# A Nanobody Against a VbhA Antitoxin Domain

The starting design is a 117-residue nanobody that sits across the helices and adjoining loops of an antitoxin VbhA domain-containing protein from Cryobacterium.

Target sequence: MTAGYDVQALYPDLFEGVDSDLTRQIASNFASDAQEGYEANRRDVELAVLLSTDQISTEQFKALARAEIGLPAADVES

Starting binder: QWQLVESGGGLVQAGGSLRLSCTASGFTFRSNYMGWYRQTAGNEREWVAFILILDITDYADSVKGRFTISRDNAKNTVYLQMNSLKPEDTAVYYCAAFDEDRGTLSWGQGTPVTVSS

Numbering is sequential along each chain and follows no antibody scheme. The binder's CDR1 loop gathers around target Y38. CDR2 covers a helical surface that includes target L51, F61, K62, A65 and R66, while CDR3 meets target E68 and I69.

None of these binders has been made or tested; all structures and binding effects are predictions. Each variant carries substitutions in the parent sequence, meaning the best binder so far.

## CDR1 and its CDR2 neighbors

Problem: How would binding shift if the binder took on T28N/S31L?

Solution: It would probably not shift, so the parent sequence stays. Binder T28 and S31 both rest against target Y38, whereas N28 has no steady partner and L31 only grazes the ring. New contacts elsewhere, including a salt bridge from binder R30 to target D44, may compensate.

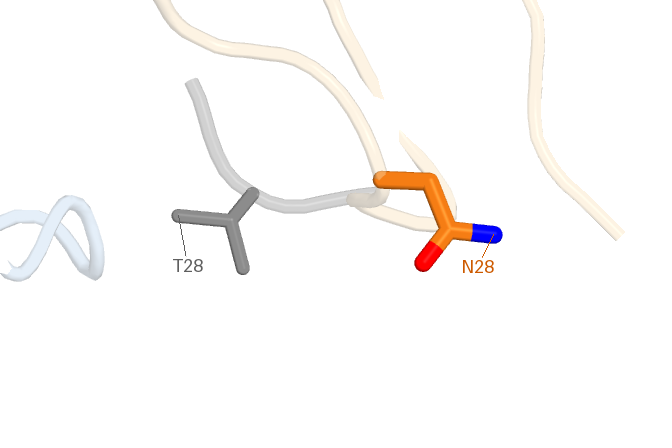
T28N, with the old binder overlaid on the new pose and no target residue near enough to draw; close-ups show old side chains gray, new ones orange and target residues blue. Here and below, any dashes link polar atoms that lie close in one sampled model; a bond that most other predictions lack is treated as absent in the text.

Problem: After T28M/S31V, does binding go down?

Solution: No, it is predicted to stay level. Binder M28 merely brushes target G37, and V31 brushes target Y38. Meanwhile, binder R30 gains contact with target E39, and binder E100 hydrogen-bonds to target N41, perhaps offsetting the looser fit.

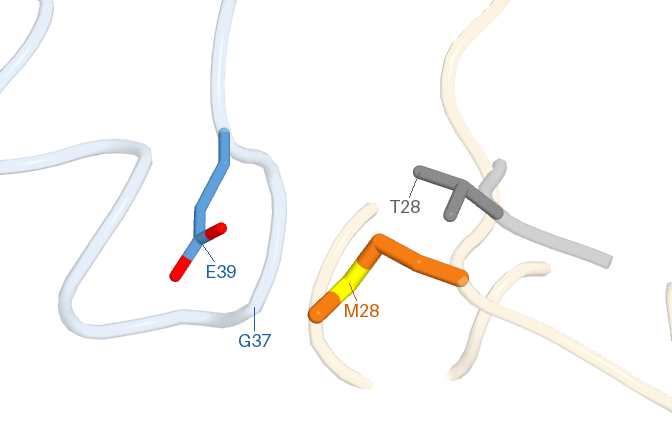
T28M near target G37 and E39, with the old binder overlaid on the new pose.

Problem: Does S31T/L52D make a better or a worse binder?

Solution: A worse one, by prediction. In the parent sequence, S31 touches target Y38 and L52 lies against target F61 and A65. The variant cannot be placed reliably, so its contacts are unknown. Burying a charged aspartate on that nonpolar patch is a plausible cost, although neither substitution is isolated.

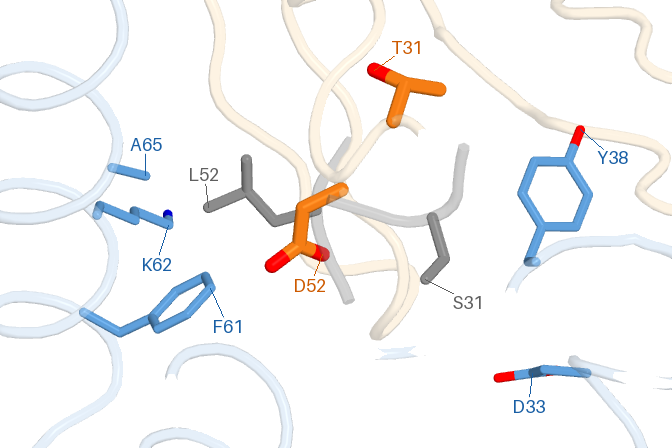
S31T/L52D with target D33, Y38, F61, K62 and A65.

Problem: Predict the direction in which F29Y/D58N shifts affinity.

Solution: Downward; affinity likely drops steeply. Binder F29 only skims target Y38, but D58 lies against target K62 and forms a salt bridge with target R66. Asparagine lacks the charge for that bridge, which may explain the drop. The variant has no dependable pose, however, and F29Y could contribute.

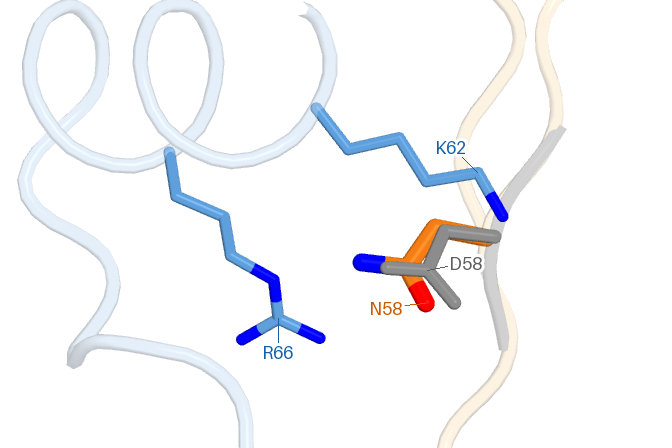
D58N beside target K62 and R66, with the variant overlaid on the earlier design's pose.

## CDR3 and the interface rim

Problem: A colleague thinks F98Y/E100I binds more poorly than the parent sequence. Is that so?

Solution: No, predicted binding is comparable. Binder Y98 covers target E68 and I69 as phenylalanine does. E100I removes a negative charge near target D44 and E68, but isoleucine finds no steady contact, and any relief of repulsion brings no evident gain.

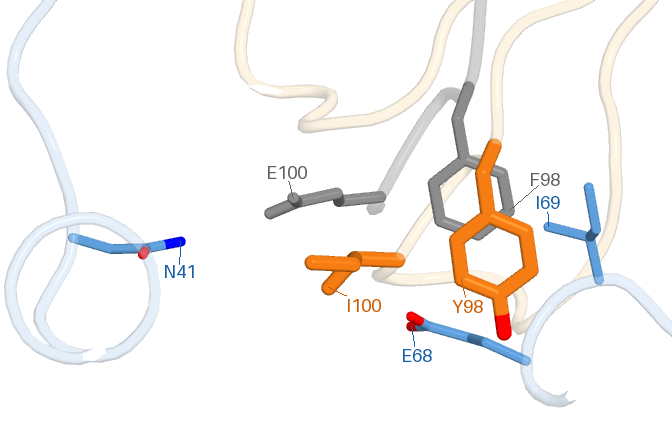
F98Y/E100I with target N41, E68 and I69.

Problem: True or false: N32L/T57D would outperform the parent sequence.

Solution: False, the two are expected to tie. Binder L32 settles against target Y38 and D44, which N32 hardly reaches, and binder E100 gains a salt bridge to target R43. These additions leave the tie unexplained. Binder position 57 keeps its hydrogen bond to target K62, which uses the backbone and so can survive a new side chain.

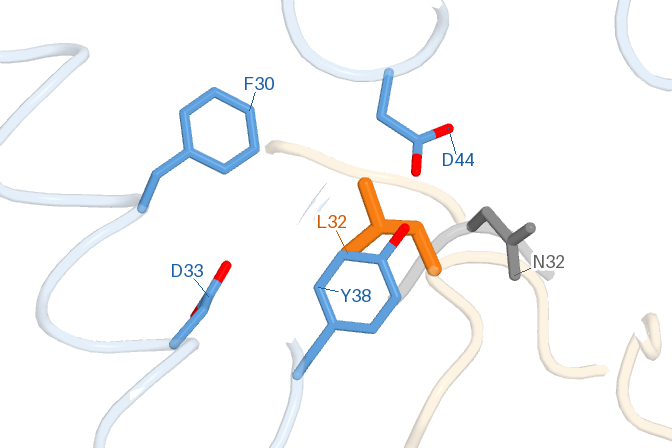
N32L with target F30, D33, Y38 and D44.

Problem: How would binding respond to T57S/F98Y?

Solution: It would probably hold steady. Binder S57 preserves the backbone bond to target K62, and Y98 preserves the contacts with target E68 and I69, as suits two conservative substitutions. Binder E100 adds a hydrogen bond to target N41 without apparent benefit.

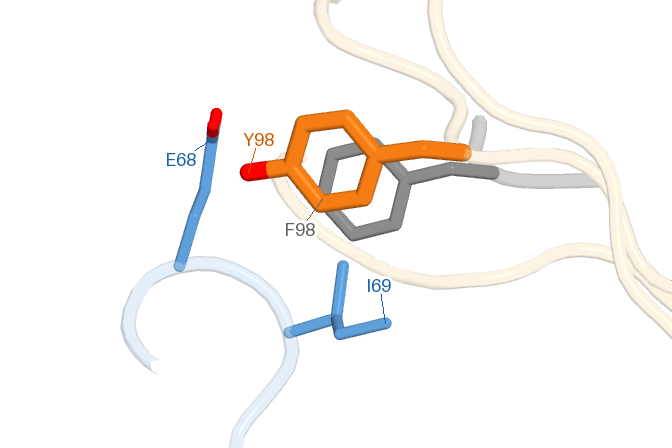
F98Y beside target E68 and I69.

Problem: Does binding fall after E100P alone?

Solution: No, modelled binding stays level. Binder position 100 no longer holds a negative charge near target D44 and E68, but proline, like isoleucine before it, makes no lasting contact. Removing the charge seems insufficient in this parent sequence.

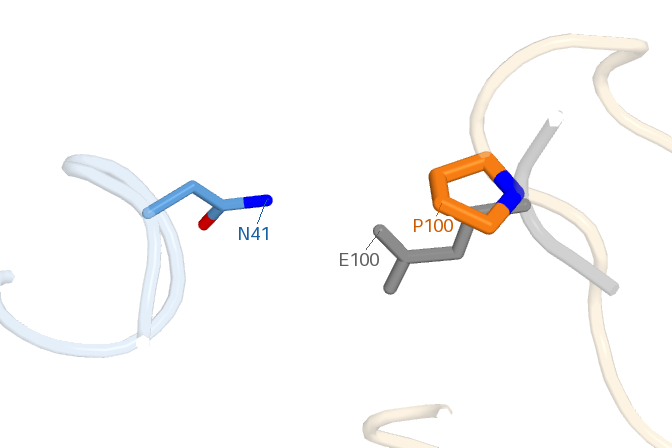
E100P near target N41.

Problem: Assess whether R30L/S31Y improves or worsens the binder.

Solution: Neither; predicted binding stays comparable. Binder L30 retains arginine's contact with target Y38. Binder Y31 reaches well beyond serine, touching target F30, D33, Y38, A40 and D44 and hydrogen-bonding to D33. The contacts do not explain why this wider footprint yields no gain.

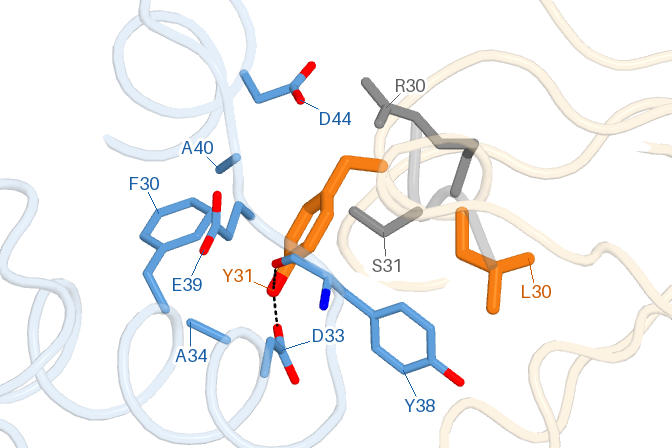
R30L/S31Y with target residues including F30, D33, Y38, A40 and D44.

Problem: In which direction does T28W/F98Y move affinity?

Solution: In neither; affinity is likely unchanged, and the starting design remains the parent sequence. Binder W28 trades threonine's contact with target Y38 for a glancing one with target G37, while Y98 again lies over target E68 and I69. Binder I53 also gains contact with target D44, and binder E100 bonds to target N41.

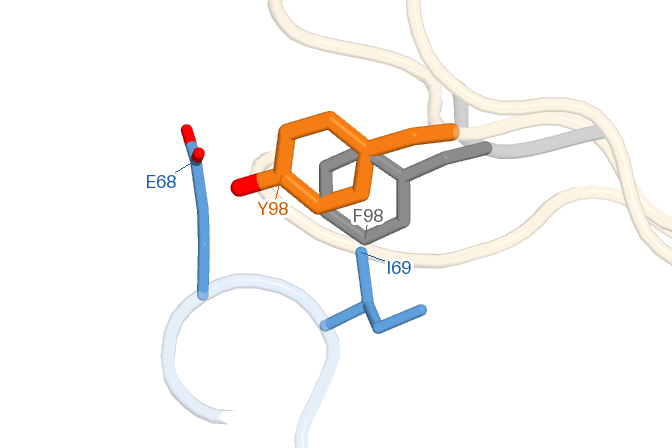
F98Y with target E68 and I69.

## CDR2 and the helical face

Problem: Is a colleague justified in expecting T28P/L52Y to bind more poorly?

Solution: No, it is predicted to bind more strongly and becomes the parent sequence. Binder P28 still meets target Y38, and Y52 still meets target F61 and A65, where a broad aromatic ring may fit better than leucine. Binder F50 exchanges target K62 for I69, and the backbone of binder Y59 gains a hydrogen bond to target R66. This variant alone cannot separate the two substitutions.

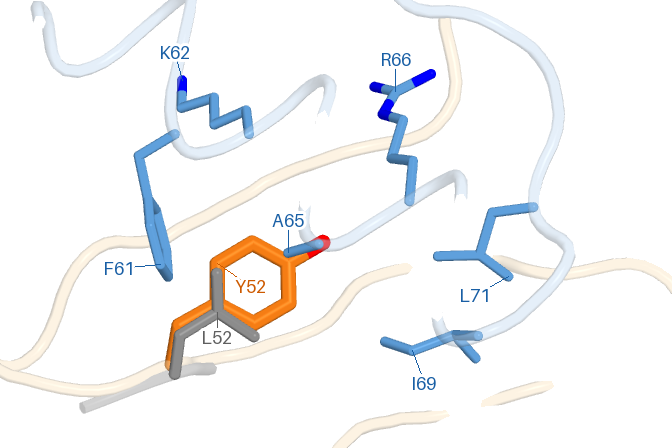
L52Y with target F61, K62, A65, R66, I69 and L71.

Problem: True or false: the reversion P28T would outperform this parent sequence.

Solution: False, they would likely tie, so P28 stays. The restored threonine lacks proline's steady contact with target Y38, at no evident cost. Because this variant is the starting design with only L52Y, it points to the tyrosine as the source of the preceding gain.

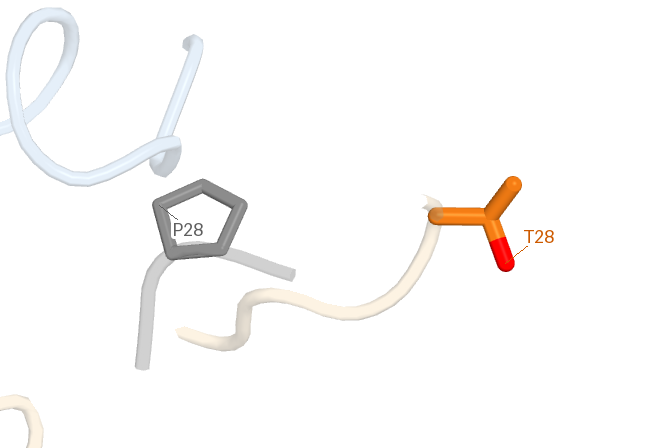
P28T, with the old binder overlaid on the new pose and no target residue near enough to draw.

Problem: What would happen to binding with Y33W/D58G?

Solution: It would likely weaken greatly. Binder Y33 rests on target F61 and I69, and binder D58 engages target K62 and R66; no trustworthy pose emerges for their replacements. Tryptophan may be too bulky, and glycine cannot form the salt bridge. Both variants lacking D58 fare badly, which implicates it, although each carries a second substitution.

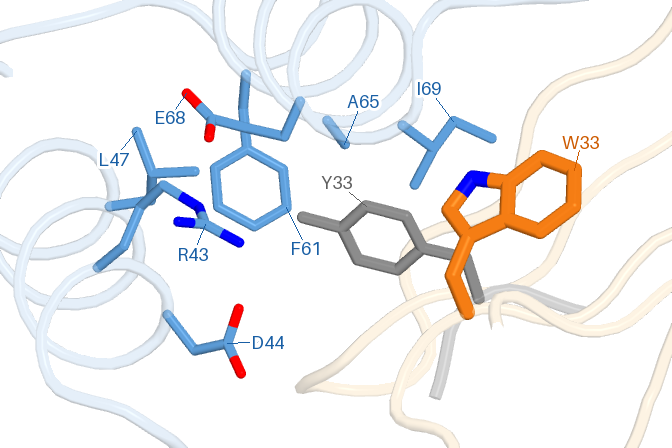
Y33W with target residues including D44, F61, A65, E68 and I69.

Problem: Does I53N lower binding?

Solution: No, predicted binding rises, and N53 joins the parent sequence. Isoleucine lies among target L47, A48, L51 and F61, whereas asparagine hydrogen-bonds to target D44. An amide is a good donor to a carboxylate, and this bond, perhaps with a resettling of the loop, appears to outweigh the lost nonpolar contacts.

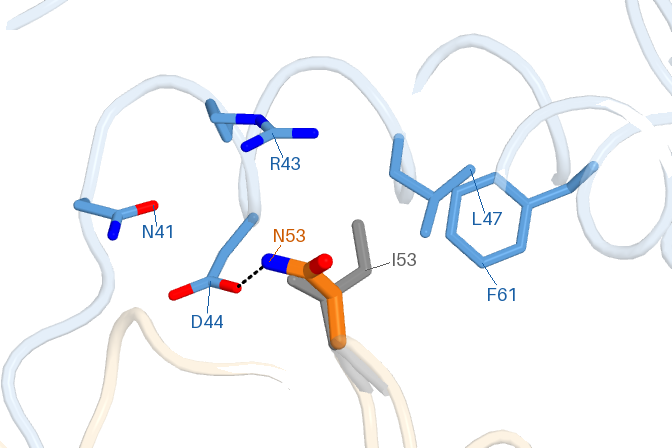
I53N with target N41, R43, D44, L47 and F61, with the old binder overlaid on the new pose.

## Around target R43, F61 and Y38

Problem: Is the binder better or worse with P28T/E100P?

Solution: It is predicted to be better, and both substitutions carry forward. Binder position 28 has no steady contact before or after. Binder E100 now forms a salt bridge with target R43; proline instead nestles against that arginine and hydrogen-bonds to it through the backbone. Elsewhere, binder D61 moves away from the like charge of target D75, and binder W47 loses target P72.

Each substitution is neutral alone in an earlier parent sequence, and neither is isolated here. Proline may help by stiffening CDR3 once target R43 is within its reach.

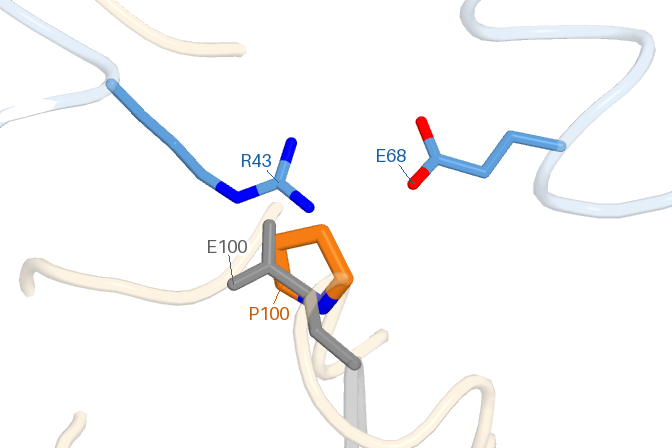
E100P beside target R43 and E68.

Problem: Predict which way Y52L/P100I shifts affinity.

Solution: Downward; affinity likely drops sharply, so the parent sequence stands. Binder L52 keeps target F61 and A65 but loses tyrosine's contact with target K62. Binder I100 gives up target R43 and only grazes target E68. Binder L54 also loses target F30, D44 and L47, suggesting a wider disturbance that cannot be assigned to either substitution.

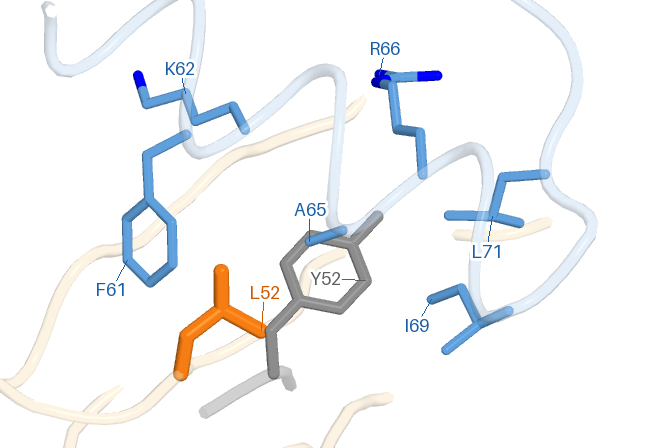
Y52L with target F61, K62, A65, R66, I69 and L71.

Problem: A colleague suspects that R30Y/L54V binds more poorly than the parent sequence. Do you agree?

Solution: Yes, computed binding is far poorer, and neither substitution is kept. Binder Y30 still touches target Y38 but lacks arginine's hydrogen bond to the backbone of target E39. The shorter V54 loses leucine's hold on target F30, D44, L47 and A48. The salt bridge from binder D101 to target R43 also disappears. Any of these losses could contribute.

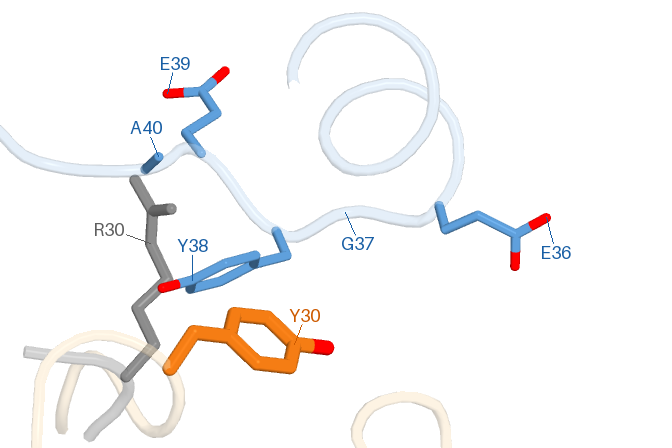
R30Y with target E36, G37, Y38, E39 and A40.

## The whole interface

The best design differs from the start by L52Y/I53N/E100P, with position 28 back at threonine. Its predicted binding is far better than the starting design's, and its interface is modelled with moderate confidence.

Final binder: QWQLVESGGGLVQAGGSLRLSCTASGFTFRSNYMGWYRQTAGNEREWVAFIYNLDITDYADSVKGRFTISRDNAKNTVYLQMNSLKPEDTAVYYCAAFDPDRGTLSWGQGTPVTVSS

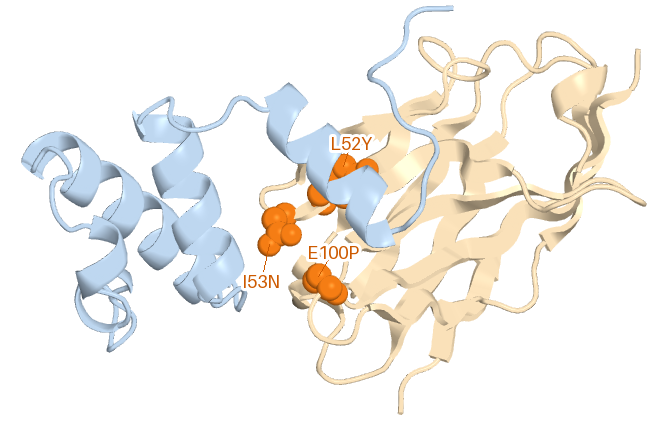
The final complex, with the target pale blue, the binder pale orange and side chains that differ from the start as orange spheres.

The predictions favor an interface centered on the binder's CDR2: aromatic Y52 against target F61, K62 and A65, a hydrogen-bonding amide at 53 for target D44, and probably a leucine at 54 to reach target F30, L47 and A48. An acidic side chain at binder 58 appears important for target R66. Binder W47, F50 and F98 add aromatic cover around target I69 and L71, with tyrosine also tolerated at 98.

With that CDR2 in place, the predictions favor binder P100 and acidic D101 beside target R43, while binder R30 supplies a hydrogen bond to the backbone of target E39. Binder positions 28, 31 and 57 accept varied side chains with little predicted reward. The changes to avoid, all inferred from paired substitutions, are aspartate at 52, loss of the charge at 58, tryptophan at 33, and the pairs Y52L/P100I and R30Y/L54V.